Substitutions in a minibinder against an HK97 gp10 family phage protein

The target, an HK97 gp10 family phage protein from Methylocystis: MDKNYYEPFGGGVFGSSKRSVVGGSTNFSMSMKFDRRLSDLFEQAAAQAPYALRKALDEVGNKTRTQVIKATAKQAGVKQARVRNVIATKQAMGAGAGQYVMTARDVTLSLKEFSPRQTKRGVTAAPWGRRQVFPHTFIGPNGHVFARRLEGNKRAGRVPIYKLYGPAIPSEMVKDEAEKAFYSNVEKLFPAAIEKWLLRQLK

The starting minibinder, 72 residues long: MKISPELLRKLAEKERKKLLEVAKKKGINVTVKPPKGSNFEINAIALIIFLLAKRLIEESKDDDLSIDIKFD

Structure prediction before any mutation:
Amino acid sequence: MDKNYYEPFGGGVFGSSKRSVVGGSTNFSMSMKFDRRLSDLFEQAAAQAPYALRKALDEVGNKTRTQVIKATAKQAGVKQARVRNVIATKQAMGAGAGQYVMTARDVTLSLKEFSPRQTKRGVTAAPWGRRQVFPHTFIGPNGHVFARRLEGNKRAGRVPIYKLYGPAIPSEMVKDEAEKAFYSNVEKLFPAAIEKWLLRQLK
Amino acid sequence: MKISPELLRKLAEKERKKLLEVAKKKGINVTVKPPKGSNFEINAIALIIFLLAKRLIEESKDDDLSIDIKFD
């Protein structure tokens, strides 16, 4: 084999002298018999693969974030702005990063945020987008919804009260339609995005 | 939330099948094995390699092209 035929992944023949994007001992090999134009194209594309991967991750991640915010807001019964302000992202292009990461702060939404209304039977509110009655509850300080403890001791219900909450944003984001939106969007967009960024690096 | 290694493996397998289909249509000899395990970086590399190889086959006029891709 001619020395000039050596490919960018040539480390595979020598084991540990390979191109690796992982800290572990991962080996792969590729050999191709083709004209010089295709060899040059492949070498250029492979050299740009780490960059193209990170660009594609961020492009698809940012688009997917929008759909996850929309679905999460609908599931929780709140405006998208409320969800957006809870979600943080880490870009794959950031220093020391290799992936796009979407996280939510540990926020559980008070029933105050779900249009609470006092009735004789208790407060009504619409967490998860469905109005329901919360027996033995009342609207208290700053508009929050409170309940008394009624388990086995009526005097405990008179003294100790506790604030009622609805959806937790971190939990809603990873289930049901929000989860489906994440995986569906990535599955649909990611292969084309990574190919696009690979090709853009070729001149 | 982040893209899981398992999702990348599914995507890489879809692209591996497309690569084999394109190679068959062109009569090009291709030996392509999927990566083992569920490591994110290995699965991402596999996806990229399959996309690149497919592109090279599609743009090739040379019937002597042969591709051998293995993951150790």

The site is broad and mostly hydrophobic. The binder's N-terminal loop and first helix lie against the target helix carrying Y183, V186, E187 and F190. Its second helix runs across a nonpolar target surface that includes L57, L53, I194, F42 and L38. Its C-terminal strand pairs with the target strand from N27 to K33 through backbone hydrogen bonds. All structures and outcomes here come from computation rather than measurement.

The first trial is D64S, and the binder is predicted to hold the target just like the starting design. Binder D64 sits in a loop and only grazes target K33, and serine finds no lasting partner, so there seems little to lose. The start remains the running best, since only improvements are carried forward.

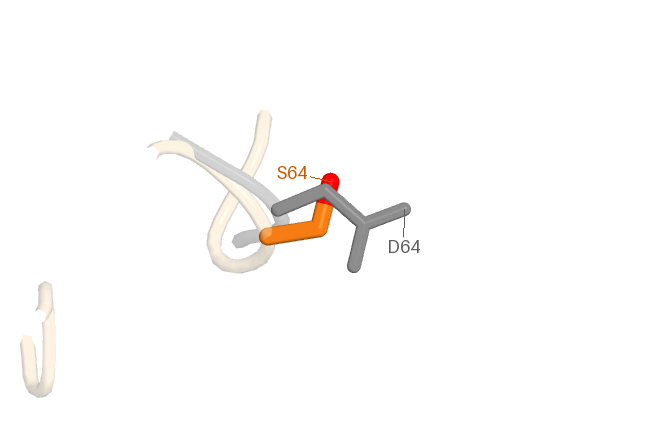
D64S, with the old binder laid onto the new pose, the old side chain gray and the new one orange; target residues, blue in close-ups, are too distant to be drawn. Throughout, dashed lines are the polar contacts of just the one model drawn; the text counts only contacts that most of the models share.

Put simply, I48M makes the binder stick more tightly in the prediction. From the second helix, isoleucine touches target A49 and I194. Methionine keeps both and also reaches target L53 and L198, although binder L52 lets go of target A45 and L198. A longer, unbranched side chain probably fills this space between target helices better. I48M is carried forward.

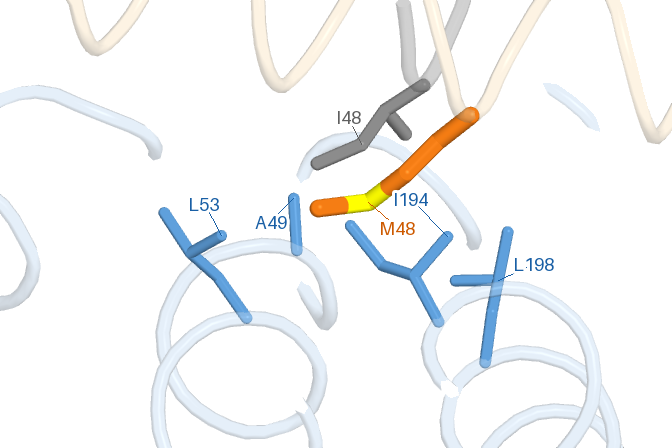
I48M with target A49, L53, I194 and L198.

A53L is expected to leave the binder about as potent as the running best. Alanine, in the second helix, just brushes target F42, whereas leucine packs against it. Binder I45 meanwhile loses target F9, and the added hydrophobic contact brings no net benefit.

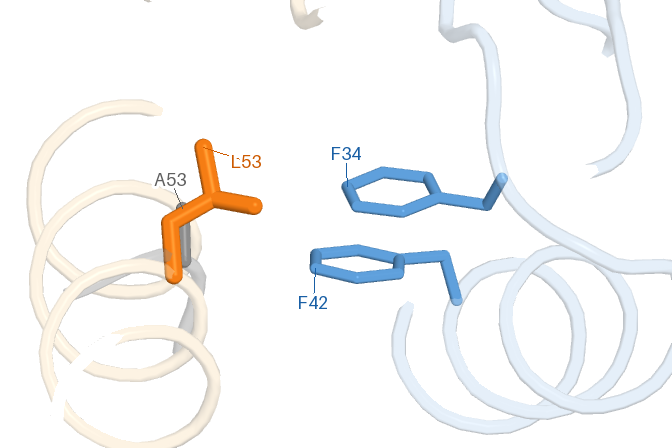
A53L with target F34 and F42.

As for S66D, predicted binding is again about level. Serine, in the binder's terminal strand, pairs backbone to backbone with target K33. Aspartate contacts target K18 instead, the pose shifts, and binder I67 leaves target M32. This end of the strand appears able to rearrange at little cost.

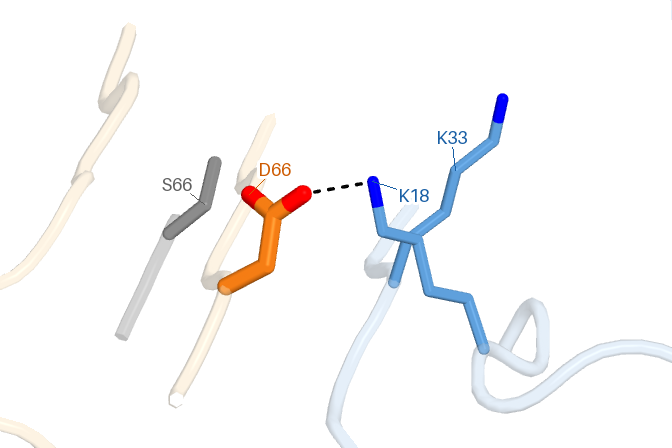
S66D with target K18 and K33.

L47Y makes the modelled binder stick far less tightly. Leucine, in the second helix, rests on target F190 and I194. Tyrosine keeps these and adds target P191, but binder I3, L7 and L11 lose target F190, Y183 and E187, respectively. The larger ring may wedge the binder's N-terminal region away from the target helix.

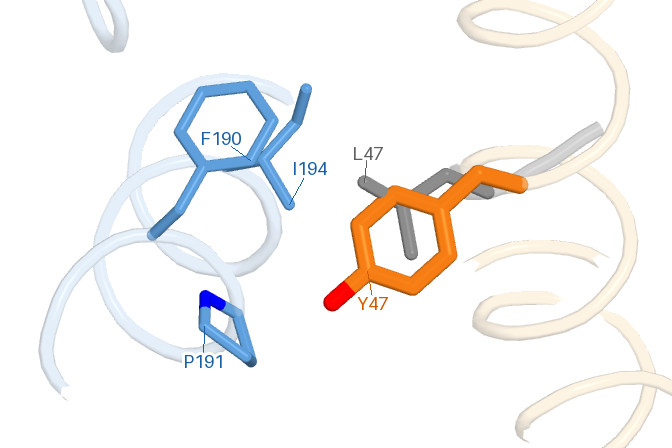
L47Y with target F190, P191 and I194.

F40P is predicted to render the binder far less potent. Phenylalanine, early in the second helix, lies against target L57 and Q99, while proline holds on to nothing. The hydrogen bond from binder I3 to target Q99 also disappears. Loss of the aromatic surface is the likely cause, perhaps compounded by proline's constraint on the backbone.

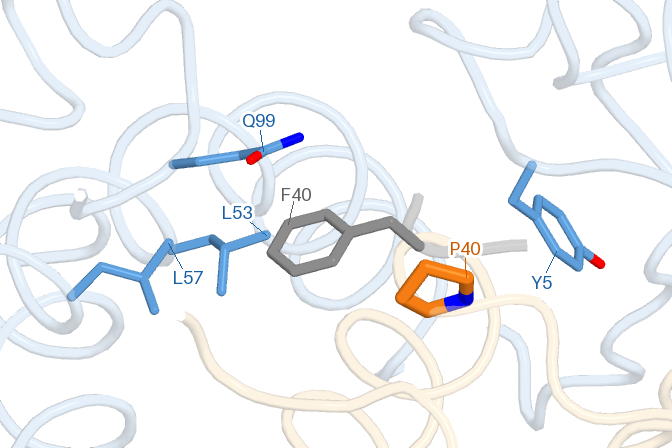
F40P with target Y5, L53, L57 and Q99.

With L7Y, computed binding is much like that of the running best. Leucine, in the first helix, contacts target Y183, V186 and E187. Tyrosine still packs against target Y183 and hydrogen bonds to its backbone and to E187, but gives up V186. The polar gains may simply balance the lost packing.

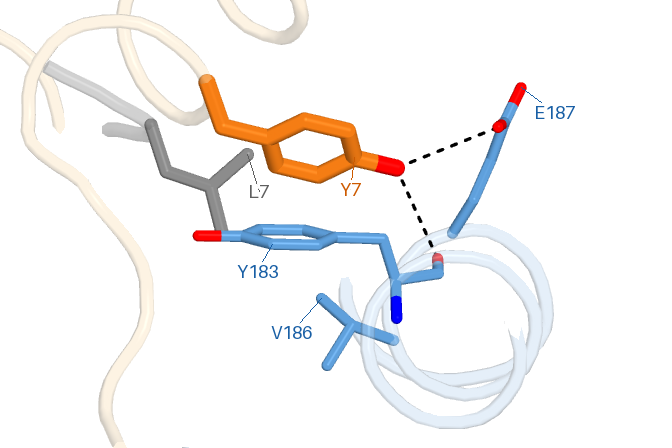
L7Y with target Y183, V186 and E187.

E15L makes the binder stick far less tightly in the prediction. The first-helix glutamate only skims target P191, yet with leucine the binder cannot be placed on the target with any confidence. The contacts do not explain this, though an effect on the binder's own fold is possible.

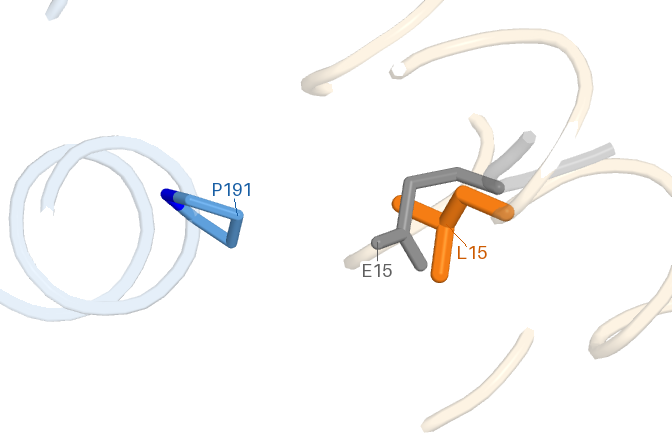
E15L with target P191.

K14R leaves the expected potency about the same. In the running best, this first-helix lysine has no persistent partner, and arginine forms a salt bridge with target E187. Binder K10 already pairs with that glutamate, which may be why another positive charge there adds so little.

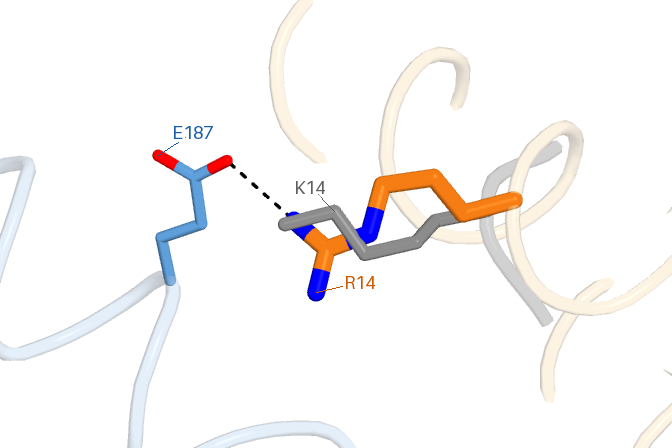
K14R with target E187.

In the case of I3Y, the binder is predicted to bind more loosely. Isoleucine, in the N-terminal loop, nestles among target L57, V186 and F190. Tyrosine trades target F190 for F182 and Y183, and neighbouring binder K2 comes off target V101. The pocket seems better suited to a compact aliphatic group than to a long ring with a polar tip.

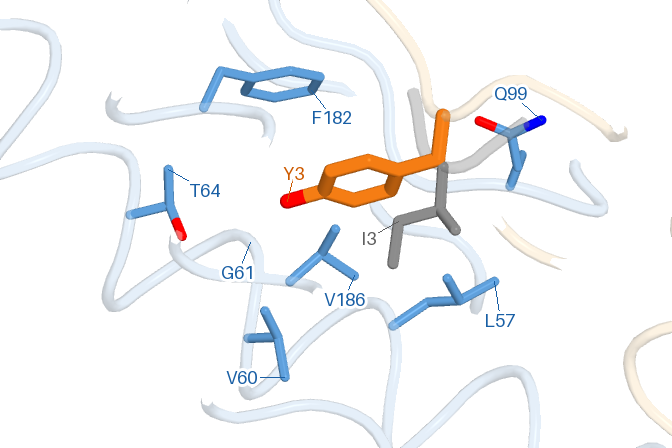
I3Y with target residues including L57, Q99, F182 and V186.

A44V has the modelled binder sticking much as before. Both alanine and valine touch target L53 from the second helix. The pose shifts, with binder I42 gaining target F28 and binder L47 losing target I194, so the extra bulk appears to be accommodated without being useful.

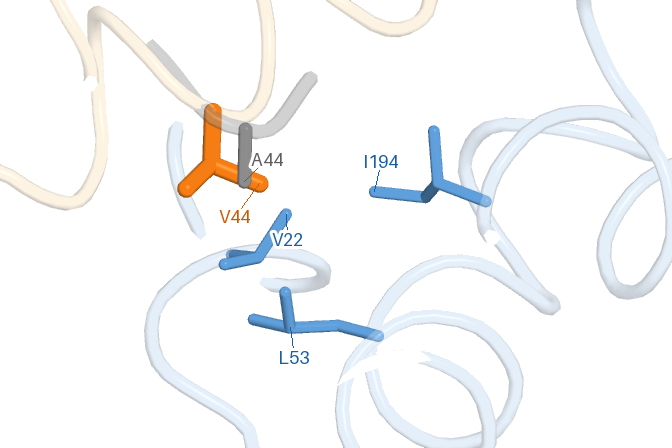
A44V with target V22, L53 and I194.

L52M is predicted to leave the binder about equally potent. Leucine, in the second helix, leans on target F42, and methionine extends that contact to target A45 and L198. Binder L56 loses target L41, however, so the longer chain may mainly redistribute the packing within this patch.

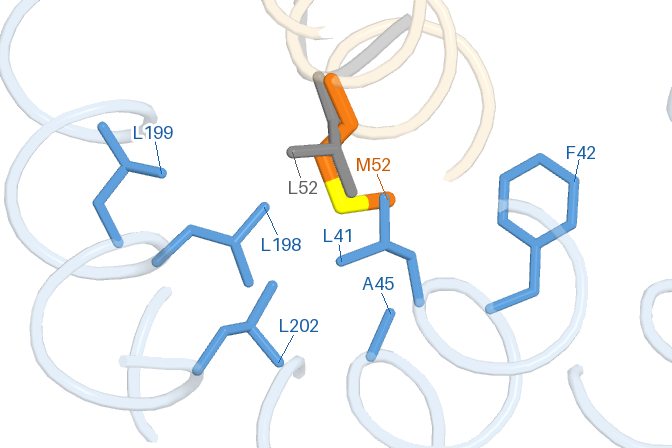
L52M with target residues including L41, F42, A45 and L198.

As for L51F, the computed binding is far looser. Leucine, also in the second helix, sits against target P191 and E195. Phenylalanine keeps target E195 but swaps P191 for L198, while binder I3 loses target F190 and binder L56 loses target L41. As at position 47, an aromatic ring facing this target helix seems to disturb packing some distance away.

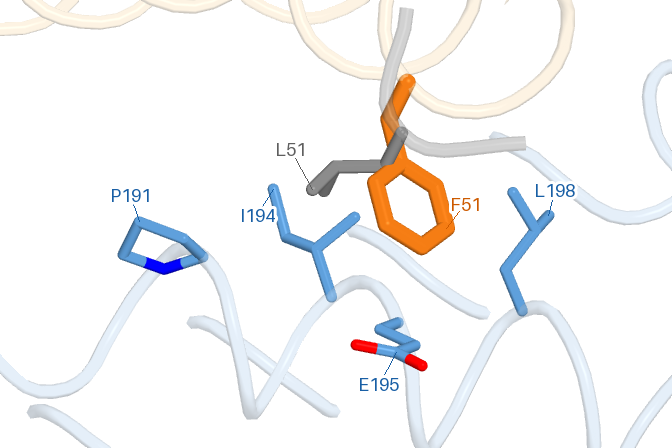
L51F with target P191, I194, E195 and L198.

I69Y leaves the binder sticking about as before in the prediction. Either side chain lies on target M30 from the terminal strand, although the pose shifts with tyrosine. A strand held through its backbone can plausibly accept a larger side chain without gaining from it.

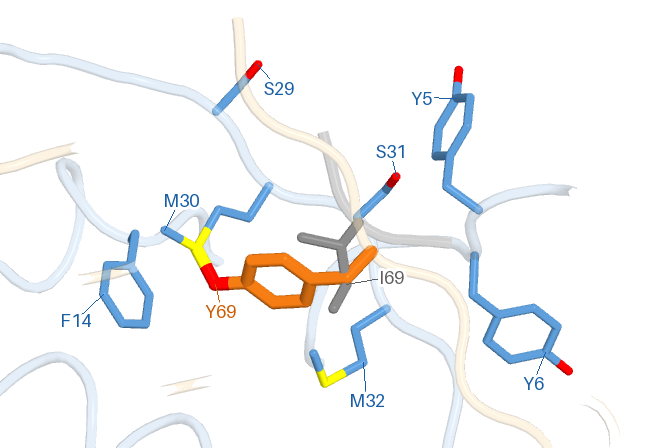
I69Y with target residues including S29, M30, S31 and M32.

K10R is expected to keep the binder about as potent as the running best. Lysine and arginine each form a salt bridge from the first helix to target E187. Charge and partner are both preserved, which fits the unchanged outcome.

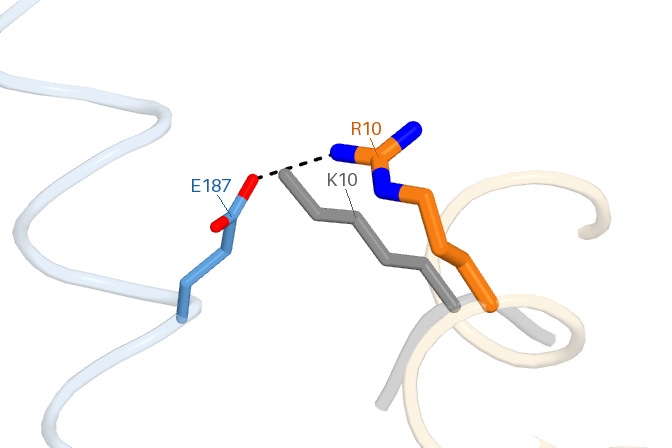
K10R with target E187.

With L52N, the binder is predicted to bind far more loosely. Leucine's packing against target F42 disappears, and asparagine makes only glancing contact with target L41. Since methionine is tolerated here, the position probably needs a sizeable nonpolar side chain. A short amide covers less surface and is costly to take out of water.

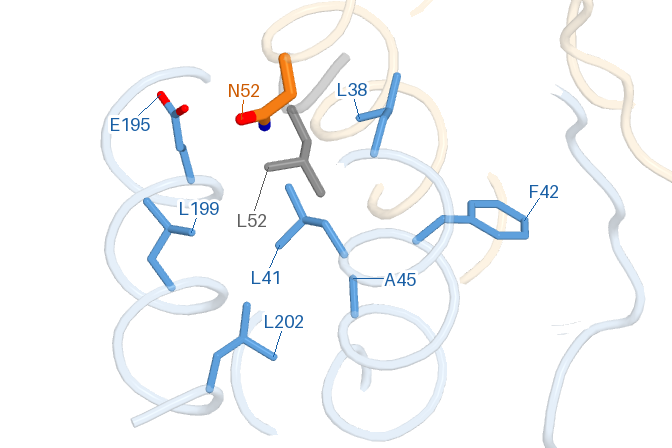
L52N with target residues including L38, L41, F42 and A45.

Put simply, I67W leaves the modelled binder sticking about as tightly as before. Isoleucine, in the terminal strand, touches target M32, whereas tryptophan reaches target L38 and F42 instead. One hydrophobic contact apparently stands in for another.

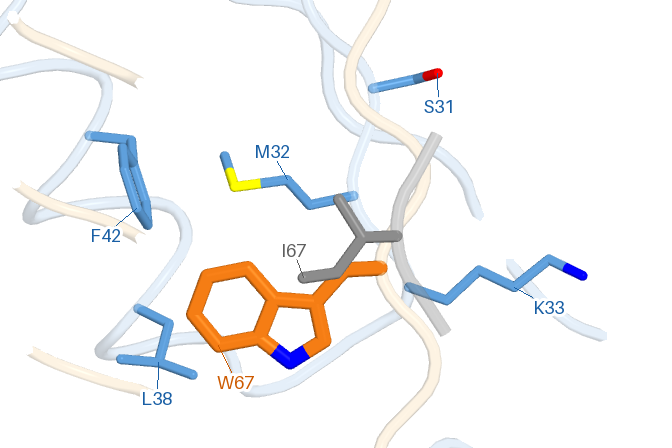
I67W with target S31, M32, K33, L38 and F42.

L56I is predicted to render the binder more potent than the running best. Both isomers contact target L38, L41 and F42 from late in the second helix, so their direct partners do not explain the difference. Nearby, binder I49 and A53 now settle against target F42, with I49 leaving target F28. Branching closer to the backbone may seat the helix better, although the I49 switch also occurs in trials that bring no gain. L56I is kept.

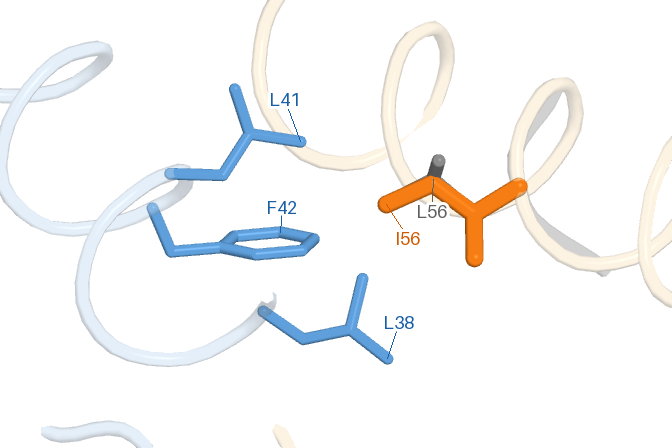
L56I with target L38, L41 and F42.

The overall best design is I48M+L56I, which has a confidently modelled interface and is predicted to bind more tightly than the start: MKISPELLRKLAEKERKKLLEVAKKKGINVTVKPPKGSNFEINAIALMIFLLAKRIIEESKDDDLSIDIKFD

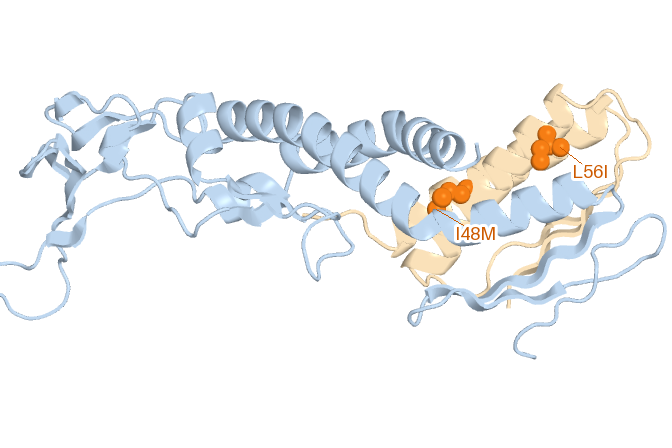
The whole final complex, with the target pale blue, the binder pale orange and the I48M+L56I side chains as orange spheres.

Against this target, the predictions favor a closely fitted hydrophobic face on the binder's second helix. That means methionine at 48, reaching target A49, I194 and L198, and isoleucine at 56, against target L38, L41 and F42. They also favor keeping phenylalanine at 40, leucine at 47 and 51, and leucine or methionine at 52. On one flank, binder I3 fits among target L57, V186 and F190, and either lysine or arginine at 10 pairs with target E187. On the other, the terminal strand pairs with the target backbone and tolerates the substitutions tried at 66, 67 and 69.

The predictions argue against putting aromatic rings at binder positions 3, 47 and 51, proline at 40, a short polar residue at 52, or leucine in place of E15, slight as that glutamate's contact looks. An extra salt bridge or extra bulk does not by itself improve computed binding. What the predictions reward is a modest change in the shape of nonpolar side chains already within the interface.